The target was an acyl carrier protein from Betaproteobacteria.

Target sequence: MMNAQDDIFDRVNKTLRSVIPKSSREAAIGLETDLQALGMDSLNFLEFLLALEDEFGLQLTDDVLRLKAVRTVSDALELVRCAEAGSST

Starting antibody Fv, numbered sequentially along its heavy (H:) and light (L:) chains: VH: EVQLQQSGPELVKPGASVKISCKASGYTFTKAYINWVKQSHGKSLEWIGDIDPEDGETSYNQKFKARATLTVDKSSSTAYMELRSLTSEDSAVYYCVKDTILYGVPVLMDVWGTGTTVTVSS VL: DIVMTQSPASLAVSLGQRATISCRASKSNPGSNYDIVHWYQQKPGQPPKLLIYLRKRLQSGVPVRFSGSGSGTDFTLNIHPVEEEDVATYYCQHVGSNTKTFGSGTKLEIK

Modelled complex:
């Protein structure tokens, strides 16, 4: 049952672990995990969004960067899916 | 057009205080932070601190925390920096800088004020 | 505290050539290539002006001959082709939770 969503989840999860505080890096992370509960502050959220850009070869719009649209891991997956919709690579 | 107009040059003696004003226009004053930056000899840039004009909450570089006070007057869209106990090392140009908030954080110093030259001499 | 080490301190470049300016952050998050880094231009007698934000995004009105790149702790500003109006001092800036730290500056001249 391997698909594009599992690959995106694994890469998002890897990216998330690279930016969260050291105290939270061993936490269990699932689709409904609240990112703020991992100890992320607002700067960590912005860093995470920028890390997603590099991982997936994206450029998020300024509107996305200004809005606090990402609360859970599932929200981050949706953001990546929407941003990749125009990509053939 | 966003503009930050600063008060004119100051010539002061060691041990005195100075209070610099920064009048903002061209945007909603309470929707962006104001930073203050020191530039020595037209070279080194040092962040002094920032202030949220909405509630007056401040953050300071520890180097300046004991001597600097940042305030705002919302009714006049004006930010102020007071620097106390001046020495010759405080002779510099001081800038106020508008900060654009991205994802709830003041991380983008995008518009700089006109600058205020402070000269501390005996 | 993050220290931003900027090099070179001065740079002389012929018109039409490439100028490359480097900044290195003293530390970063392990496994992350995300530091919030901006670049500013300061022409003689003027305040600094934002050129590039979030490593590589051009500020409105900035010519495409300016570009920014970098990852980990190493960041670069490129100017190609260099033009006469580019005579200025360039500063990188790192933004952290409680700190905003500038590089020492690079003075660009035309030779």
């Amino acid at each position: 049952m391997m698909n594009a969503q599992d690959d995106i989840f694994d890469r998002v999860n890897k990216t998330l672990r690279s930016v969260i505080p050291k105290s939270s890096r061993e936490a269990a992370i699932g689709l409904e995990t609240d990112l703020q509960a991992l100890g992320m502050d607002s700067l960590n959220f912005l860093e995470f969004l920028l890390a997603l850009e590099d991982e997936f070869g994206l450029q998020l719009t300024d509107d996305v960067l200004r809005l606090k649209a990402v609360r859970t891991v599932s929200d981050a997956l949706e953001l990546v899916r929407c941003a990749e919709a125009g990509s053939s690579t | 057009e966003v503009q930050l107009q600063q008060s004119g040059p100051e010539l002061v003696k060691p041990g005195a205080s100075v209070k610099i004003s920064c009048k903002a226009s061209g945007y909603t004053f309470t929707k962006a932070y104001i930073n203050w930056v020191k530039q020595s000899h037209g070279k080194s840039l040092e962040w002094i601190g920032d202030i949220d004009p909405e509630d007056g909450e401040t953050s300071y570089n520890q180097k300046f925390k004991a001597r600097a006070t940042l305030t705002v007057d919302k009714s006049s869209s004006t930010a102020y920096m007071e620097l106390r106990s001046l020495t010759s090392e405080d002779s510099a140009v001081y800038y106020c800088v508008k900060d654009t908030i991205l994802y709830g954080v003041p991380v983008l110093m995008d518009v700089w004020g006109t600058g205020t030259t402070v000269t501390v001499s005996s | 505290d993050i220290v931003m080490t900027q090099s070179p301190a001065s740079l002389a470049v012929s018109l039409g050539q490439r100028a490359t300016i480097s900044c290195r952050a003293s530390k970063s998050n392990p496994g992350s290539n995300y530091d919030i880094v901006h670049w500013y231009q300061q022409k003689p007698g003027q305040p600094p002006k934002l050129l590039i934000y979030l490593r590589k995004r051009l500020q409105s009105g900035v010519p495409v001959r300016f570009s920014g790149s970098g990852s980990g702790t190493d960041f670069t500003l490129n100017i190609h082709p260099v033009e006469e109006e580019d005579v200025a001092t360039y500063y990188c800036q790192h933004v952290g939770s409680n700190t905003k730290t500038f590089g020492s500056g690079t003075k660009l001249e035309i030779k």

All structures and binding effects here were predicted rather than measured, and experiments might show otherwise.

The first candidate combined L:Asp35Arg and L:Lys56Arg. The aspartate, in CDR-L1, had no stable contact, while the lysine, in CDR-L2, formed a salt bridge with target Asp54 (target residues carry no prefix). The pair could be called a predicted winner by a wide margin, and it became the baseline. L:Arg35 lay against Glu47, Leu50 and Ala51 and formed salt bridges with Glu47 and Asp54, while L:Arg56 paired with Glu53 and Asp54. Positive charge probably suited this acidic helix, though neither change was tested alone.

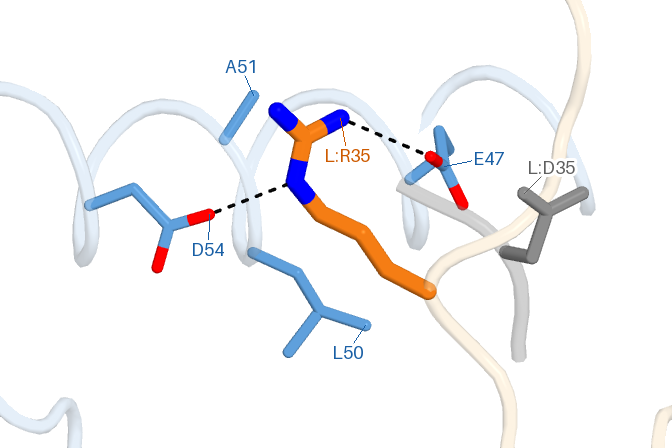
L:Asp35Arg, with the old side chain in gray, the new one in orange, and target Glu47, Leu50, Ala51 and Asp54 in blue. These views use one predicted model apiece and draw its polar contacts as dashes; the text follows the consensus of the predictions, so the two can differ.

Next came L:Tyr53Asn, L:Leu54Pro and L:Arg55Leu. The framework tyrosine had hydrogen-bonded to Asp62, and in CDR-L2 the leucine had rested on Leu50 and the arginine had paired with Asp54. Modeling suggested that the binder lost much of its affinity. L:Pro54 and L:Leu55 both reached Leu46, and the latter also Leu50, but L:Asn53 found no partner. The new nonpolar contacts apparently could not replace the polar ones.

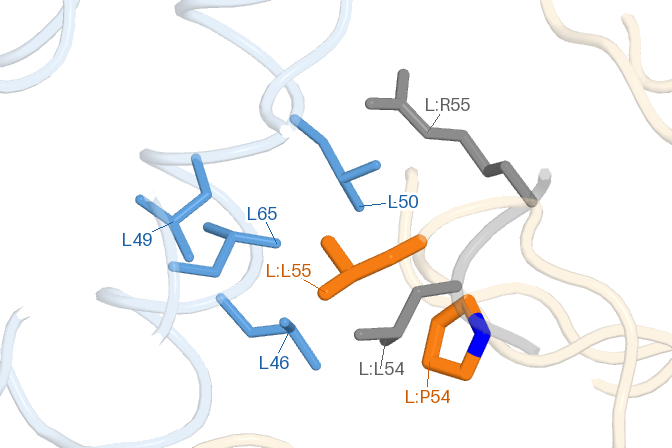
L:Arg55Leu and L:Leu54Pro near target Leu46, Leu49, Leu50 and Leu65, with the old binder overlaid on the new pose.

The third candidate carried L:Tyr34Arg, L:Ile36Asp and L:Gly96Val. The tyrosine's backbone had bonded to Glu47, the isoleucine had covered Leu43 and Leu46, and the CDR-L3 glycine had grazed Leu43. Predicted binding strength was far below the baseline's. No reliable pose emerged, so contacts could not explain the result, although a carboxylate facing leucines was a plausible liability.

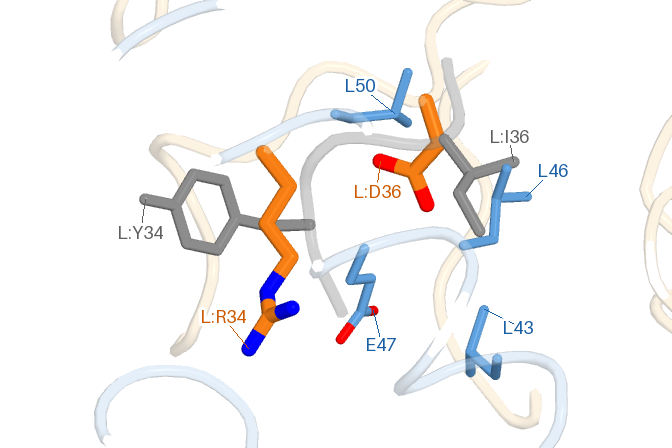
L:Ile36Asp and L:Tyr34Arg with target Leu43, Leu46, Glu47 and Leu50.

L:Gly31Asn and L:Asn33Pro altered CDR-L1, where the glycine had shared a backbone hydrogen bond with Ser18, and the asparagine had touched Leu43 and Glu47 and bonded to Asn44. Versus the baseline, this variant was predicted to bind about equally well. L:Asn31 only brushed Pro21, and L:Pro33 stayed against Glu47, suggesting that the lost hydrogen bonds had contributed little.

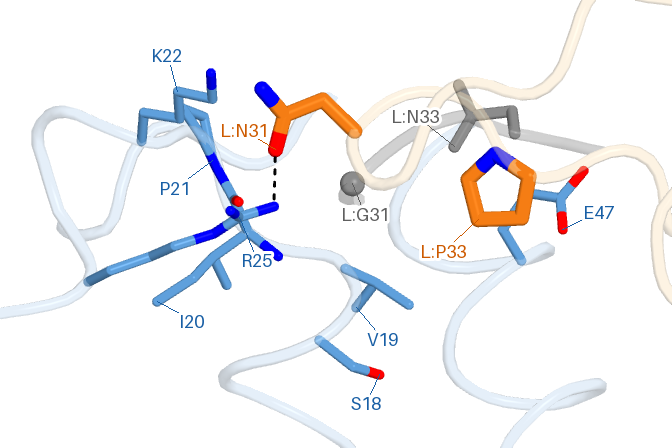
L:Asn33Pro and L:Gly31Asn with target Ser18 through Lys22, Arg25 and Glu47.

The fifth candidate joined H:Leu102Arg, in CDR-H3, to L:Ser32Thr and L:Ser97Gly. The leucine had leaned on Arg66, while the serines had skimmed Glu47 and Leu43, respectively. The set was best called neutral for predicted binding. H:Arg102 remained against Arg66 and added a salt bridge to Asp62, but neighboring H:Tyr103 exchanged Phe45 and Leu49 for Leu46 and Asp62. Gains and losses may have canceled.

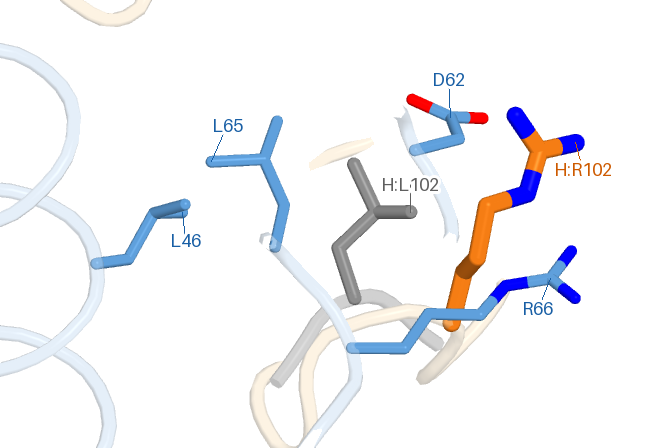
H:Leu102Arg beside target Leu46, Asp62, Leu65 and Arg66.

L:Leu54Asn and L:Ser97Glu replaced the leucine lying on Leu50 and the serine at the edge of Leu43. Modeling suggested that affinity fell sharply. L:Asn54 still met Leu50, but with a polar amide, and L:Glu97 sat near the like-charged Asp41. Either mismatch could have been responsible.

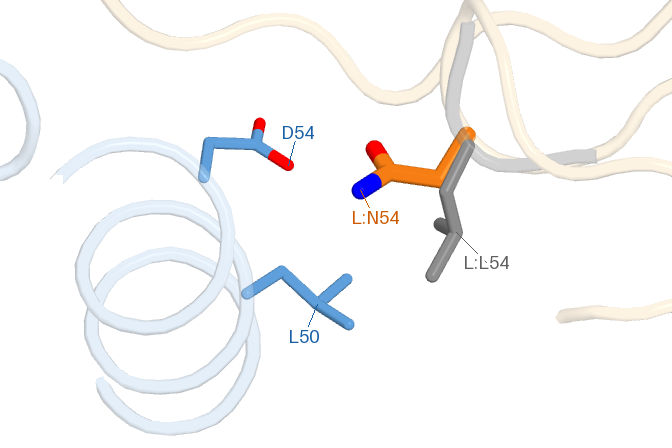
L:Leu54Asn near target Leu50 and Asp54, with the old binder overlaid on the new pose.

The seventh candidate comprised H:Val105Ala, L:Asn33Gly and L:Arg35Met. The valine had contacted Ser42 and Leu43, the asparagine Leu43, Asn44 and Glu47, and the arginine Glu47, Leu50, Ala51 and Asp54. Computed binding strength seemed level with the baseline's. H:Ala105 kept the valine's partners, whereas L:Gly33 and L:Met35 disengaged. New hydrogen bonds from L:Asn29 and L:Ser32 to Glu47 may have compensated. In this setting, L:Arg35 appeared dispensable despite its extensive contacts.

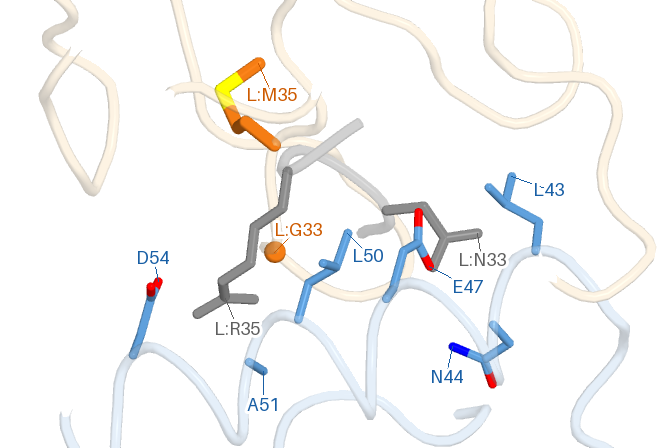
L:Arg35Met and L:Asn33Gly with target Leu43, Asn44, Glu47, Leu50, Ala51 and Asp54.

L:Tyr34Leu, L:Arg56Ala and L:Gly96Leu followed. The tyrosine had bonded through its backbone to Glu47, the arginine had bridged Glu53 and Asp54, and the glycine had just reached Leu43. Versus the baseline, this was expected to be a much weaker binder. The new leucines made only glancing contact, and L:Ala56 made no lasting one. Losing the salt bridges was a likely cost, though inseparable from the other changes.

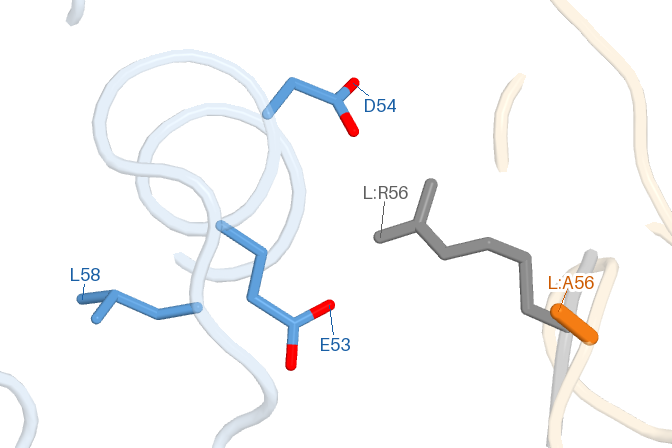
L:Arg56Ala beside target Glu53, Asp54 and Leu58.

The ninth candidate introduced L:Asn33Ser, L:Leu54Ile and L:Gly96Asn at residues that had, respectively, bonded to Asn44, rested on Leu50 and grazed Leu43. It counted as a loser for predicted binding. L:Ser33 bonded to Glu47, and the other two positions kept their contacts, but the backbones of L:Tyr34 and L:Arg35 released Glu47. The cause was unclear; altered branching at L:54 or an added side chain at L:96 may have disturbed the fit.

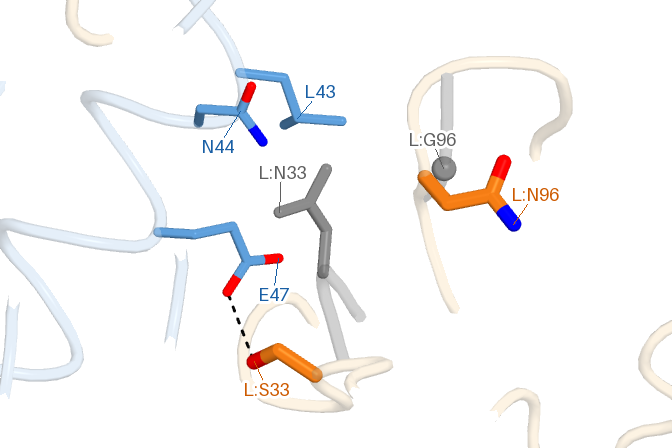
L:Asn33Ser and L:Gly96Asn with target Leu43, Asn44 and Glu47.

L:Gly31Arg, L:Arg57Leu and L:Gly96Tyr were then tried together. The glycines had bonded to Ser18 and brushed Leu43. The CDR-L2 arginine had paired with Glu53 and Asp62, touched Gln59 and Leu65, and bonded to the Leu60 backbone. Modeling suggested a large loss of affinity. L:Leu57 scarcely reached Leu65, and L:Tyr96 only skimmed Glu47. L:Arg31 gained a salt bridge to Glu47 and L:Arg56 took over Gln59 and Leu60, but this apparently could not make up for the network around L:Arg57.

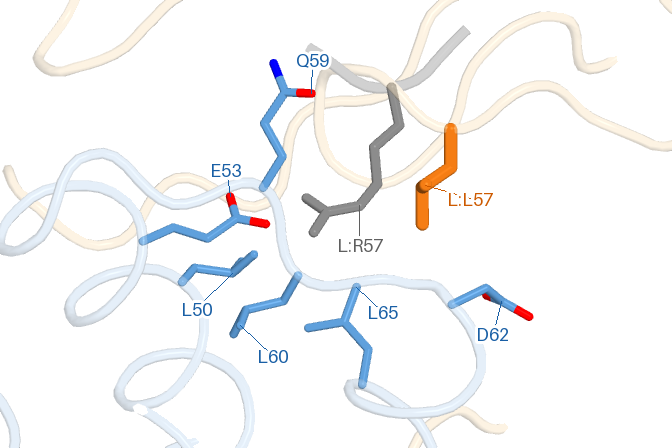
L:Arg57Leu among target Leu50, Glu53, Gln59, Leu60, Asp62 and Leu65.

The eleventh candidate paired H:Ala32Gly, at a CDR-H1 position without persistent contact, with L:Asn33Gly, which removed the side chain engaging Leu43, Asn44 and Glu47. Modeled binding strength was about the same as the baseline's. L:Gly33 retained only a faint touch on Glu47, further evidence that the asparagine mattered little.

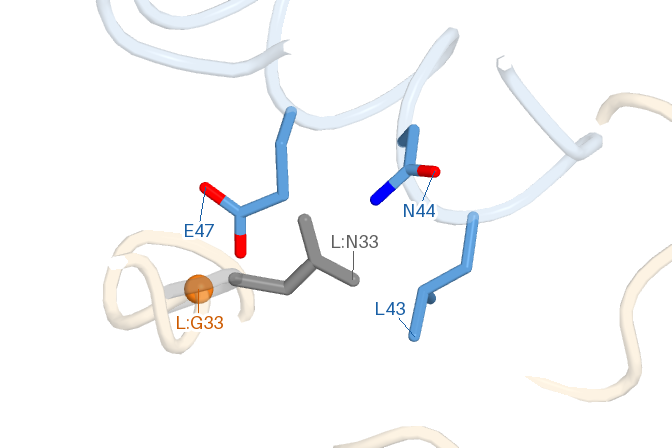
L:Asn33Gly beside target Leu43, Asn44 and Glu47.

L:Pro30Val, L:Leu54Gly and L:Arg55Val changed a proline whose backbone had bonded to Arg25, the leucine on Leu50, and the arginine paired with Asp54. Versus the baseline, the variant was predicted to be far weaker. Neither valine engaged the target, L:Gly54 hardly met Leu50, and the binder shifted position. Since the Arg25 bond had also vanished in neutral candidates, the CDR-L2 changes were the likelier cause.

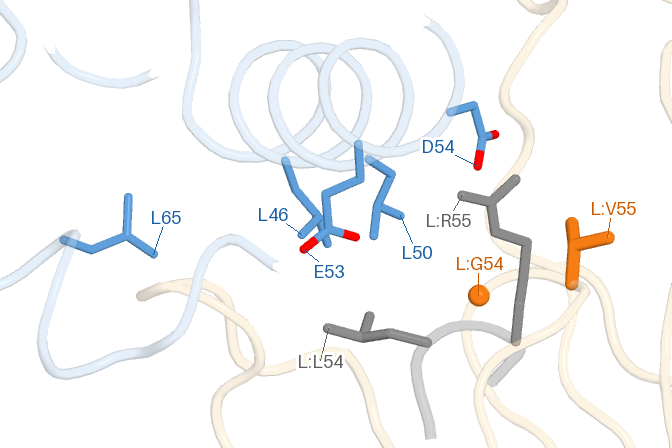
L:Arg55Val and L:Leu54Gly with target Leu46, Leu50, Glu53, Asp54 and Leu65.

The thirteenth candidate carried H:Thr100Asp, H:Val107Tyr and L:Tyr34Arg. In CDR-H3, the threonine had lightly touched Arg66, and the valine Leu43 and Leu46; the tyrosine's backbone had bonded to Glu47. This set could be called a winner for predicted binding, and all three changes entered the baseline. H:Asp100 formed a salt bridge with Arg66, while H:Tyr107 settled on Leu46 and hydrogen-bonded to Arg66, as did the H:Ile101 backbone. Tyrosine plausibly suited this site by offering a ring to the leucine and a hydroxyl to the arginine. L:Arg34 merely grazed Glu47, and its acceptance here pointed to the other changes as the third candidate's problem.

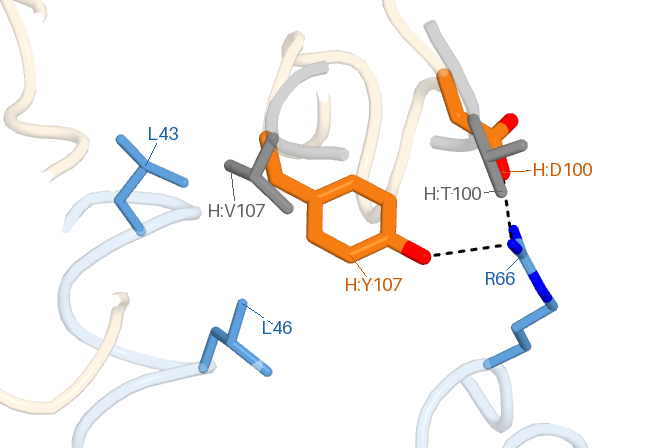
H:Val107Tyr and H:Thr100Asp with target Leu43, Leu46 and Arg66.

H:Pro106Arg, the reversion H:Tyr107Val and L:Ile36Val came next. The proline had skimmed Leu43, the tyrosine had held Leu46 and Arg66, and the isoleucine had covered Leu43 and Leu46. Modeling suggested that the binder lost affinity relative to the new baseline. H:Arg106 stayed peripheral, H:Val107 kept only Leu46, and L:Val36 kept only Leu43. H:Asp100 and H:Ile101 also lost their bonds to Arg66, so a looser hold on Arg66 and Leu46 was a reasonable explanation.

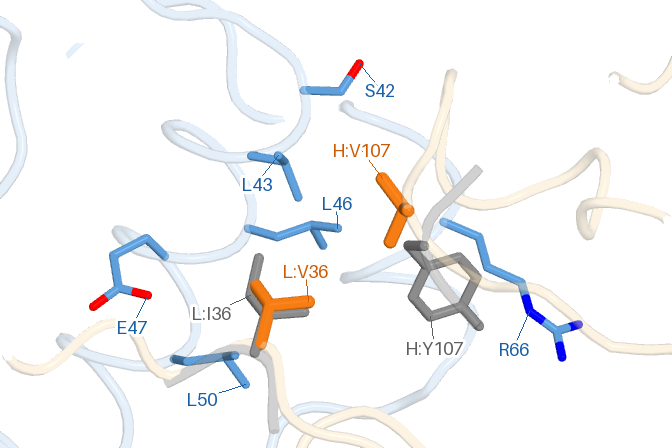
L:Ile36Val and H:Tyr107Val with target Ser42, Leu43, Leu46, Glu47, Leu50 and Arg66.

The fifteenth candidate combined the reversion H:Asp100Thr with H:Val105Ala and L:Asn33Gly. The aspartate had paired with Arg66, the valine had contacted Ser42 and Leu43, and the asparagine Leu43, Asn44 and Glu47. Predicted binding strength seemed level with that of the baseline, which was kept. The replacements touched the target only lightly, while H:Tyr103 gained contact with Leu49 and Leu67. The H:Asp100 salt bridge thus appeared optional, hinting that H:Tyr107 had mattered more to the earlier gain.

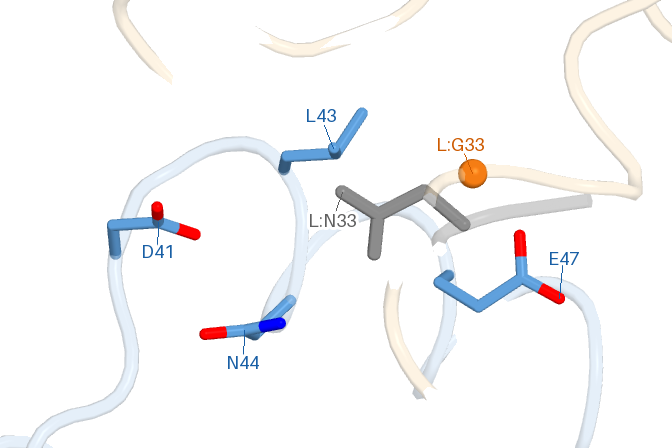
L:Asn33Gly with target Asp41, Leu43, Asn44 and Glu47.

Another candidate paired H:Tyr103Ile with L:Arg55Ala. The tyrosine had nestled among Ser42, Phe45, Leu46, Leu65 and Arg66, with hydrogen bonds to Ser42 and Leu65, and the arginine had bridged to Asp54. Versus the baseline, this was computed to be a much weaker binder. H:Ile103 only brushed Arg66, L:Ala55 had no partner, and H:Tyr107 lost its bond to Arg66. Removing the aromatic anchor and the salt bridge could both have contributed.

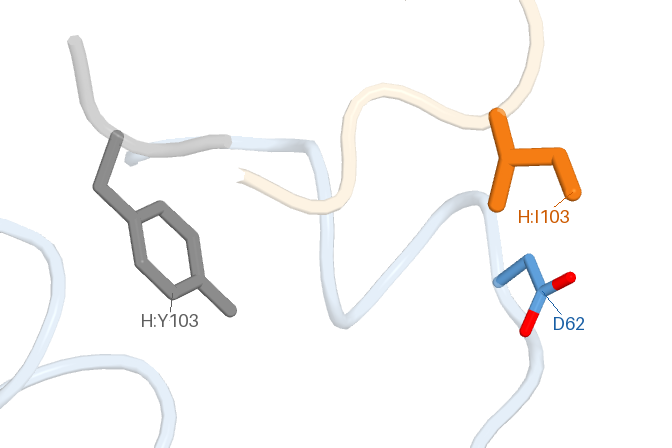
H:Tyr103Ile with target Asp62, the old binder overlaid on the new pose.

The best design overall was the thirteenth candidate, which carried H:Thr100Asp, H:Val107Tyr, L:Tyr34Arg, L:Asp35Arg and L:Lys56Arg. It was predicted to bind far better than the starting design, and its interface was modeled with confidence.

Final sequence: VH: EVQLQQSGPELVKPGASVKISCKASGYTFTKAYINWVKQSHGKSLEWIGDIDPEDGETSYNQKFKARATLTVDKSSSTAYMELRSLTSEDSAVYYCVKDDILYGVPYLMDVWGTGTTVTVSS VL: DIVMTQSPASLAVSLGQRATISCRASKSNPGSNRRIVHWYQQKPGQPPKLLIYLRRRLQSGVPVRFSGSGSGTDFTLNIHPVEEEDVATYYCQHVGSNTKTFGSGTKLEIK

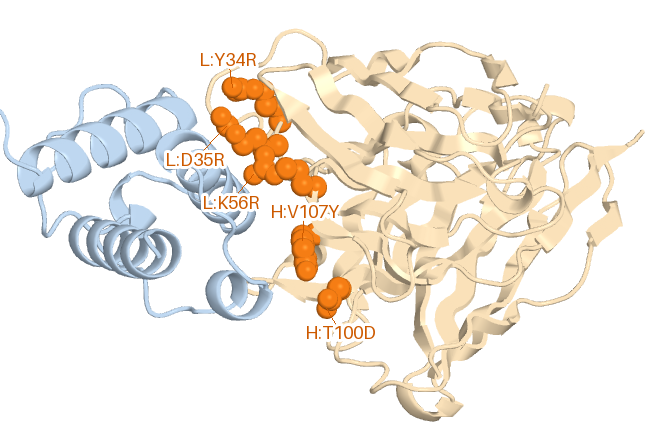
The whole final complex, with the target in pale blue, the binder in pale orange, and side chains that differ from the start as orange spheres.

Although changes were always tested in groups, the predictions consistently favored arginines at L:55, L:56 and L:57, facing target Glu53, Asp54 and Asp62. They also favored well-fitted aliphatic side chains, L:Ile36 and L:Leu54, over Leu43, Leu46 and Leu50. In CDR-H3 they favored tyrosines able both to pack and to hydrogen-bond, with H:Tyr103 against Phe45 and Leu65 and H:Tyr107 spanning Leu46 and Arg66. Positions L:33 and H:105 tolerated smaller residues, and the salt bridges of L:Arg35 and H:Asp100 were replaceable in the combinations tried. The predictions argued against removing the CDR-L2 arginines or CDR-H3 tyrosines, setting polar groups against the target's leucines, or placing an acid near Asp41. Glycine was the safer choice at L:96, since every candidate that replaced it was predicted to bind more weakly.